# Antibody Fv mutations against an XRE family regulator

The target is an XRE family transcriptional regulator from Bacillota.

Target sequence (residues cited without a prefix): MYEKLRNIRNEKSITALEMANMLGLKTPAAYYKKETGTIKFSLEEAEKIAKFLGLPIEEIFFKTEVSETATTEG

Starting Fv (heavy chain H: and light chain L:, each numbered sequentially): VH: EVQLVESGGGLVQPGGSLRLSCAASGFTFEDYFMSWVRQAPGKGLEWVANIYVGSGNTYYLDSLKGRFTISRDNAKNSLYLQMNSLRAEDTAVYYCARDLPGRPGFLDPWGQGTLVTVSS VL: DIQMTQSPSSLSASVGDRVTITCRASQGIRKRLAWYQQKPGKAPKLLLYAISNLQSGVPSRFSGSGSGTDFTLTISSLQPEDFATYYCQQSRGFRITFGQGTKVEIK

In silico complex, binder last:
Amino acid sequence: MYEKLRNIRNEKSITALEMANMLGLKTPAAYYKKETGTIKFSLEEAEKIAKFLGLPIEEIFFKTEVSETATTEG
Amino acid sequence: EVQLVESGGGLVQPGGSLRLSCAASGFTFEDYFMSWVRQAPGKGLEWVANIYVGSGNTYYLDSLKGRFTISRDNAKNSLYLQMNSLRAEDTAVYYCARDLPGRPGFLDPWGQGTLVTVSS
Amino acid sequence: DIQMTQSPSSLSASVGDRVTITCRASQGIRKRLAWYQQKPGKAPKLLLYAISNLQSGVPSRFSGSGSGTDFTLTISSLQPEDFATYYCQQSRGFRITFGQGTKVEIK
Repeated sequence: MYEKLRNIRNEKSITALEMANMLGLKTPAAYYKKETGTIKFSLEEAEKIAKFLGLPIEEIFFKTEVSETATTEG
Repeated sequence: EVQLVESGGGLVQPGGSLRLSCAASGFTFEDYFMSWVRQAPGKGLEWVANIYVGSGNTYYLDSLKGRFTISRDNAKNSLYLQMNSLRAEDTAVYYCARDLPGRPGFLDPWGQGTLVTVSS
Repeated sequence: DIQMTQSPSSLSASVGDRVTITCRASQGIRKRLAWYQQKPGKAPKLLLYAISNLQSGVPSRFSGSGSGTDFTLTISSLQPEDFATYYCQQSRGFRITFGQGTKVEIK
């Protein structure tokens, strides 16, 4: 699950159809399979998403490391 | 600066055809969804069609499907609207418009528009 | 398709007045709501997107609010350059639709 990607997409009110079209995918369902992690994004697709959202790839696709607060170090 | 310039409007008889063009500059045209929106004299705005990047899928106002075709040429930074079987009700100013970066469905900027008059 | 109904169709106001225009969607559109300003003979200009976000260069006297199906554009202190026609627009549905417009005139 690319949870950051889903949260950013929802915050910007971008539909799965719009994401699918931007990536050249046939259906919203094909997009959801990638967003949920069932099917991997290619590097090209990740780059298109980052460019489209105006954010670095790591802010969209990389999991946050162990919290910087009172939790354990990772 | 971002600019959109429409052309190809004019006077045409009912049943005729026109092809509208929209020349884009100041941004990476191939990265943006694009729309045509029209406005009949003294009337409100009516969305006509859009075309997506990536897929190249197109969507139309239902009543125009089969008569109008949106297309784009990314090498020429140009958007097109082919209008066939024109009717008096198609008389309007036609605008091309770009989606906001990262916020599809919100249109900015718009061109200045080109007038299409369908009259016998 | 999702219908957008604006109210009022027109209004008269004086410079300095607070102006409120409402827009109702026939079904929920989440945040897929924009407002445009159009002056005679000119192309529409985006004012607000995603309900309440001001487009670059738009004065802060313009504000937007609402949720679901009911939305409001507010001009806190009307200026001479604000006499224009205003349109709401949804992009939640398969096809974009606009409200019928609200003309703001000098009283």

All structures and binding outcomes here are computed predictions, and none has been checked by experiment.

## Trial 1

H:D31N/H:R103E is predicted to weaken binding relative to the starting design. Neutral H:N31 gives up the aspartate's salt bridge to K51. H:E103 replaces a like-charge approach to K12 with a salt bridge, but loses the arginine's packing and its hydrogen bond to the K12 backbone. H:F33 also leaves E18, and the new charge pair apparently cannot cover these losses.

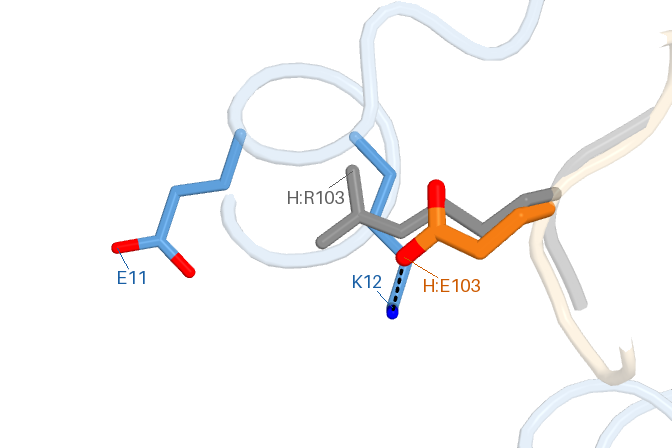
H:R103E beside E11 and K12, with the old side chain gray, the new one orange and target residues blue. In every panel, a dashed line is a polar contact in that particular model; the description keeps to bonds found in a majority of the models.

## Trial 2

H:Y52Q/L:R92K is predicted to be very harmful. H:Y52 lies against E18 and N21, whereas L:R92 only grazes T15. The variant has no reliable placement on the target, so loss of the aromatic ring is only a plausible cause.

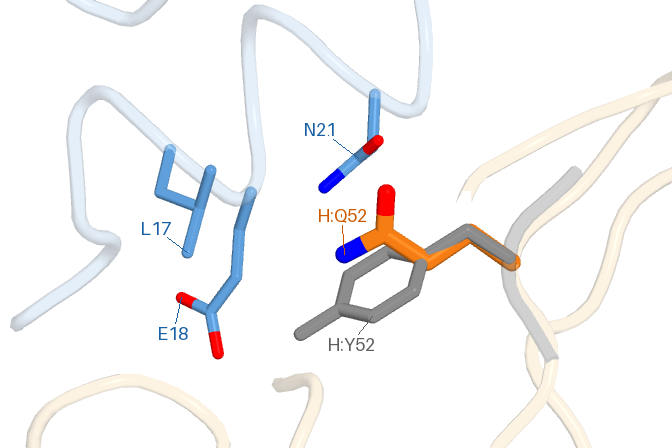
H:Y52Q overlaid on the earlier pose, near L17, E18 and N21.

## Trial 3

With H:S55T/H:P101D, predicted binding weakens. H:S55 nestles against N21, hydrogen bonding backbone to backbone, and H:P101 just reaches F52. A branched residue may crowd the serine's site, or a carboxylate may suit F52 poorly, but the new complex is too uncertain to tell.

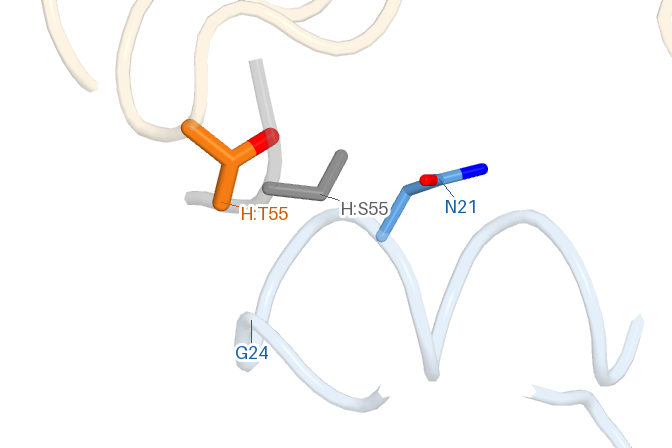
H:S55T superimposed on the earlier pose, with N21 and G24.

## Trial 4

H:G54S/H:G105S is predicted to weaken binding sharply. H:G54 skims N21, M22 and G24, and H:G105 skims E18. These faint contacts do not explain the result, and no dependable pose emerges. Either loop might rely on glycine's backbone freedom.

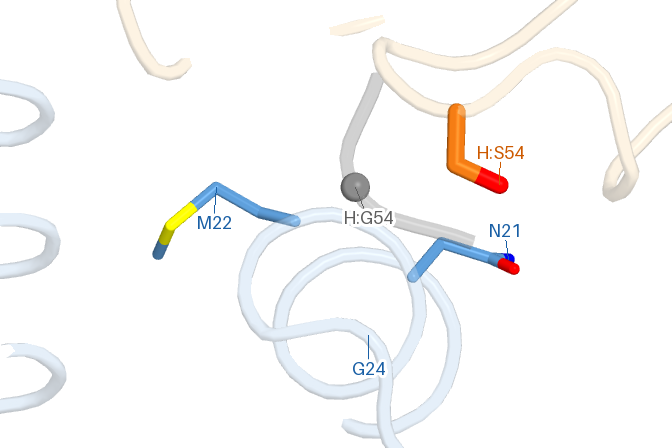
H:G54S laid over the earlier pose, beside N21, M22 and G24.

## Trial 5

The prediction for H:S55R/L:K31L is much weaker binding, and the starting design remains the current lead. A long, charged arginine replaces the serine fitted against N21, while L:K31 has little contact with S13 to lose. Crowding at H:55 is a reasonable guess, though the variant cannot be placed reliably.

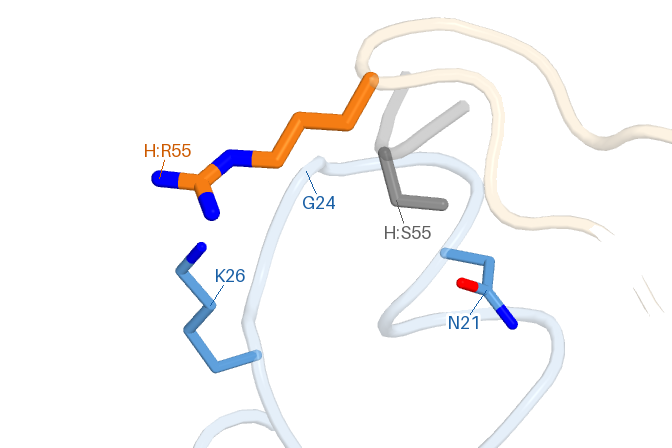
H:S55R on the earlier pose, with N21, G24 and K26.

## Trial 6

H:V53T/H:P101K is predicted to strengthen binding and becomes the current lead. H:K101 rests against F52, which the proline hardly reaches, and lysine's long hydrocarbon stem can suit an aromatic neighbor. Meanwhile, H:T53 keeps little of the valine's packing with M22, and H:F33 leaves E18. The contacts point toward the lysine, but neither mutation is tested alone.

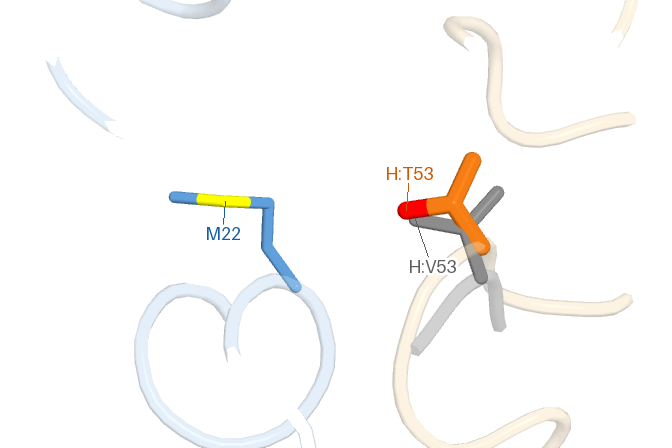
H:V53T next to M22.

## Trial 7

H:G102W/L:R32K is predicted to be harmful. H:W102 still hydrogen bonds to the F52 backbone and adds packing with L53 and G54. L:K32 retains the arginine's links to S13 and E18 while reaching T15, and H:R103 gains a hydrogen bond to the E11 backbone. However, H:K101 comes off F52 and the glycine's backbone-to-backbone pairing is replaced, which may outweigh the additions.

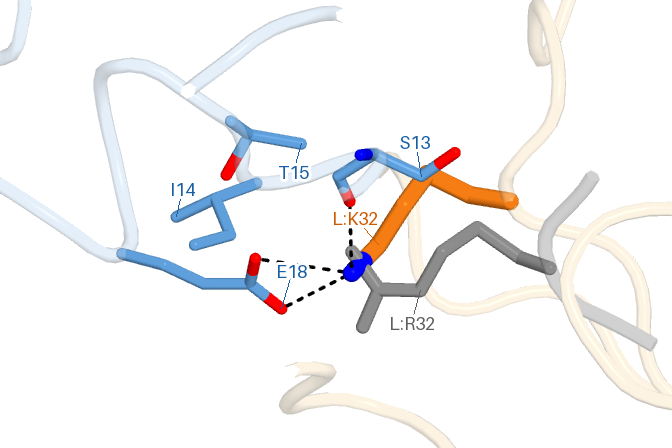
L:R32K among S13, I14, T15 and E18.

## Trial 8

H:Y59H/H:P104I is predicted to be helpful, and both mutations carry forward. H:H59 hydrogen bonds to N21, where the tyrosine only brushes L17 and N21; the smaller polar ring may fit this amide better. H:I104 covers I14, E18 and F52, as proline does.

The surroundings shift too, so the cause stays open. H:E30 gains a salt bridge to K51, H:Y52 trades E18 for M22, and H:S55 moves its backbone pairing from N21 to M22.

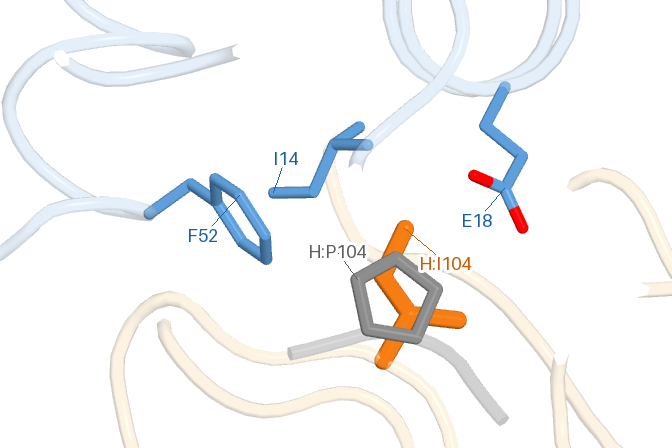
H:P104I against I14, E18 and F52.

## Trial 9

For H:Y52W/H:G102Q, predicted binding is far weaker. In the current lead, H:Y52 sits on N21 and M22, and H:G102 pairs with the F52 backbone. Both replacements add bulk at closely fitted sites, a possible reason that no convincing complex results.

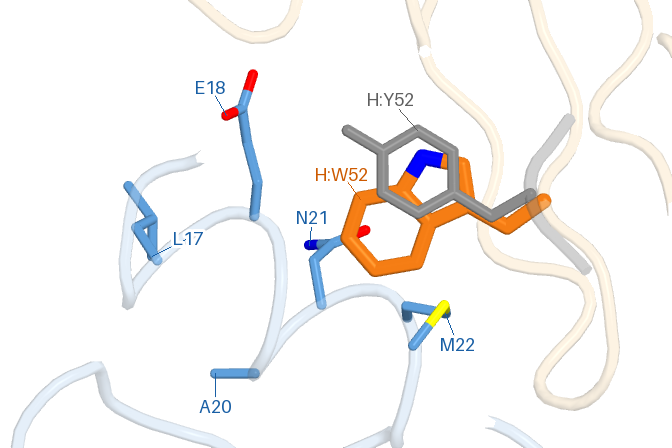
H:Y52W overlaid on the earlier pose, near L17, E18, A20, N21 and M22.

## Trial 10

H:K101P/L:F94L is predicted to weaken binding greatly, leaving the pose unresolved. H:K101 by now lies against G54, and L:F94 spans L17, E18 and N21. Leucine may not cover that helical surface as the flat ring does, although restoring proline could also undo an earlier gain.

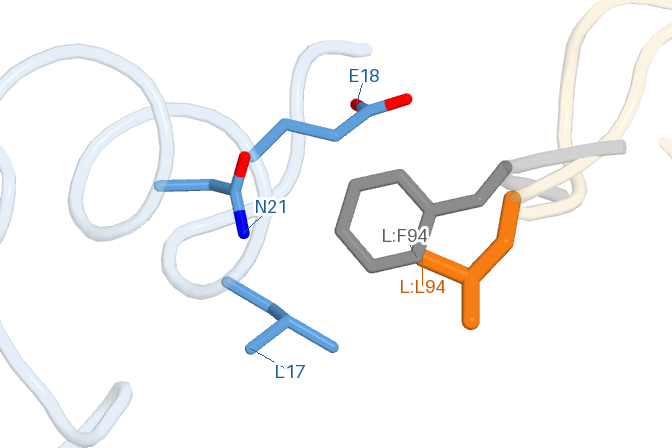
L:F94L superimposed on the earlier pose, with L17, E18 and N21.

## Trial 11

H:D31Q/H:K101Y is expected to be very harmful. It removes the negative charge resting against K51 and puts a bulky ring where flexible lysine meets G54. Either change could be responsible, and the variant's own contacts cannot be trusted.

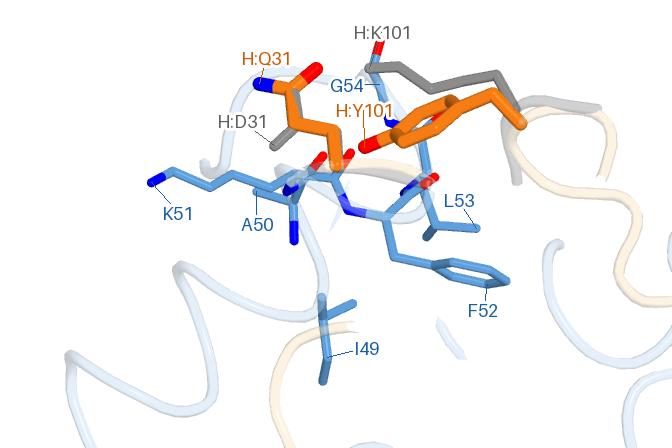
H:K101Y and H:D31Q on the earlier pose, along the target stretch from I49 to G54.

## Trial 12

H:G54Y/H:I104P is predicted to strengthen binding and takes over as the current lead. Where glycine hardly meets M22 and K48, H:Y54 packs against both and hydrogen bonds to the backbones of K48 and F52. Tyrosine seems well suited, offering a ring to nonpolar atoms and a hydroxyl to the main chain. The restored H:P104 keeps the same partners as isoleucine, and H:Y52 regains E18. The tyrosine is the likelier contributor, but its effect is not isolated.

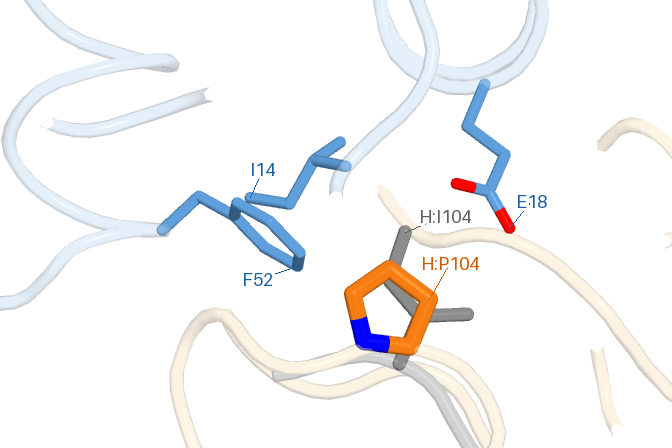
H:I104P beside I14, E18 and F52.

## Trial 13

H:S55I/L:R32N is predicted to weaken binding severely. H:S55 hydrogen bonds to the N21 and M22 backbones, while L:R32 holds S13 and forms a salt bridge with E18. Isoleucine lacks the hydroxyl, and asparagine lacks arginine's charge and reach. Without a credible pose, both remain suspects.

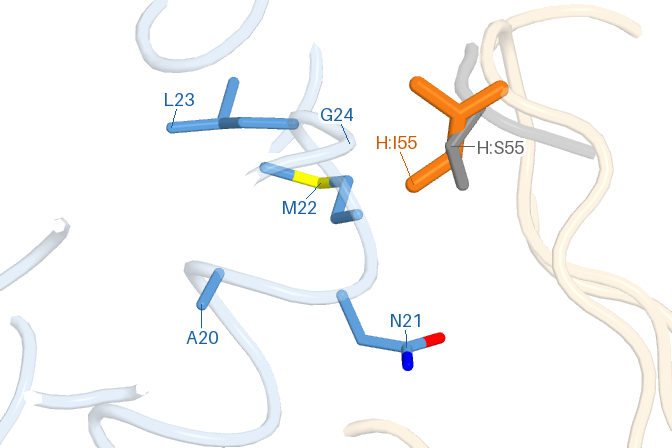
H:S55I laid over the earlier pose, along target residues A20 to G24.

## Trial 14

Predicted binding is much weaker with H:S55T/H:R103Y. H:T55 still bonds to the N21 backbone and packs against M22 and now L23, but loses its hydrogen bonding to M22. H:Y103 hydrogen bonds to K12 and forfeits the arginine's salt bridge with E11.

Although L:R30 gains S13, H:D31 leaves K51, H:Y52 leaves E18, and H:Y54 loses its bond to K48. This spread suggests that the Fv settles less snugly overall.

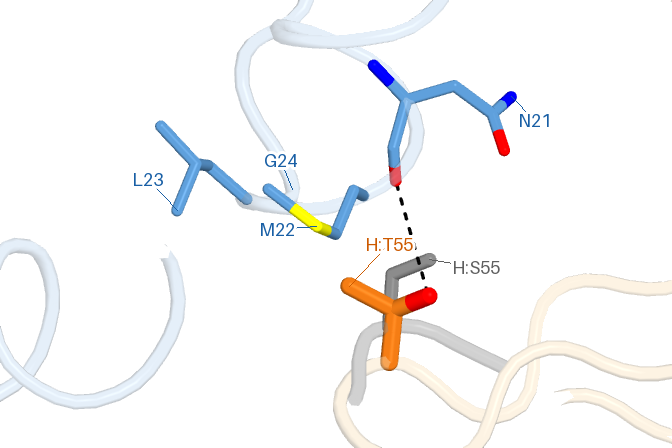
H:S55T with N21, M22, L23 and G24.

## Trial 15

H:Y52Q/H:G102H is predicted to be highly harmful. It removes the ring spanning E18, N21 and M22, and adds a side chain where glycine meets the F52 backbone. The new arrangement is uncertain, but the outcome agrees with earlier trials involving either position.

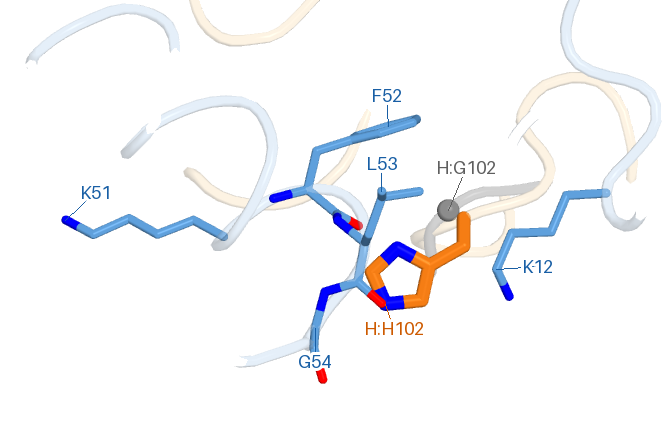
H:G102H overlaid on the earlier pose, near K12, K51, F52, L53 and G54.

## Trial 16

H:F33N/H:Y54E is predicted to weaken binding greatly. H:F33 covers M22 and F52, and H:Y54 covers M22 and K48. Glutamate could in principle pair with a nearby lysine, yet no well-defined complex appears, suggesting that this patch needs nonpolar cover more than charge.

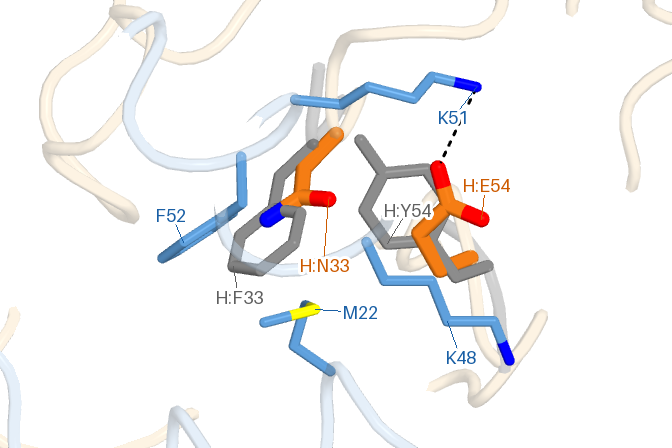
H:Y54E and H:F33N near M22, K48, K51 and F52.

## The final design

The best design comes from trial 12 and is predicted to bind far more strongly than the start, with a confidently modelled interface. It carries H:V53T/H:G54Y/H:Y59H/H:P101K, with H:104 back to proline.

Final Fv: VH: EVQLVESGGGLVQPGGSLRLSCAASGFTFEDYFMSWVRQAPGKGLEWVANIYTYSGNTHYLDSLKGRFTISRDNAKNSLYLQMNSLRAEDTAVYYCARDLKGRPGFLDPWGQGTLVTVSS VL: DIQMTQSPSSLSASVGDRVTITCRASQGIRKRLAWYQQKPGKAPKLLLYAISNLQSGVPSRFSGSGSGTDFTLTISSLQPEDFATYYCQQSRGFRITFGQGTKVEIK

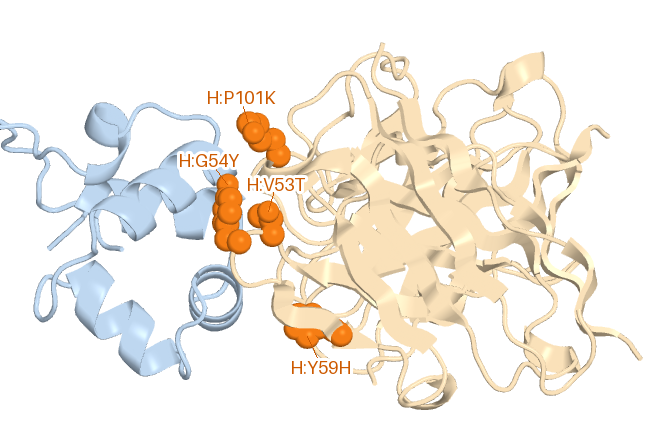
The whole final complex, with the target pale blue, the binder pale orange and side chains that differ from the start as orange spheres.

## What this target wants from a binder

The predictions favor aromatic cover over the helical surfaces around M22 and F52, supplied by H:F33, H:Y52, H:Y54 and L:F94. At H:54, tyrosine also reaches the target backbone. H:104 suits a nonpolar residue against I14, E18 and F52, and both proline and isoleucine fit.

Polar partners are favored around N21: H:N57, H:H59 and the small H:S55. Beside F52, the preference is for glycine at H:102 to pair with the backbone, and a flexible lysine at H:101, which ends up bonding to the K51 backbone and lying against L53 and G54. Complementary charges complete the site, with L:R32 at E18, H:R103 at E11 and H:D31 beside K51.

The predictions disfavor enlarging H:S55 or H:G102, replacing H:Y52, stripping the other contacting rings, or removing these charges. Because every trial pairs mutations, each single-position preference is an inference. Added contacts alone do not ensure stronger predicted binding, so a new side chain is best judged together with the packing and backbone hydrogen bonds it displaces.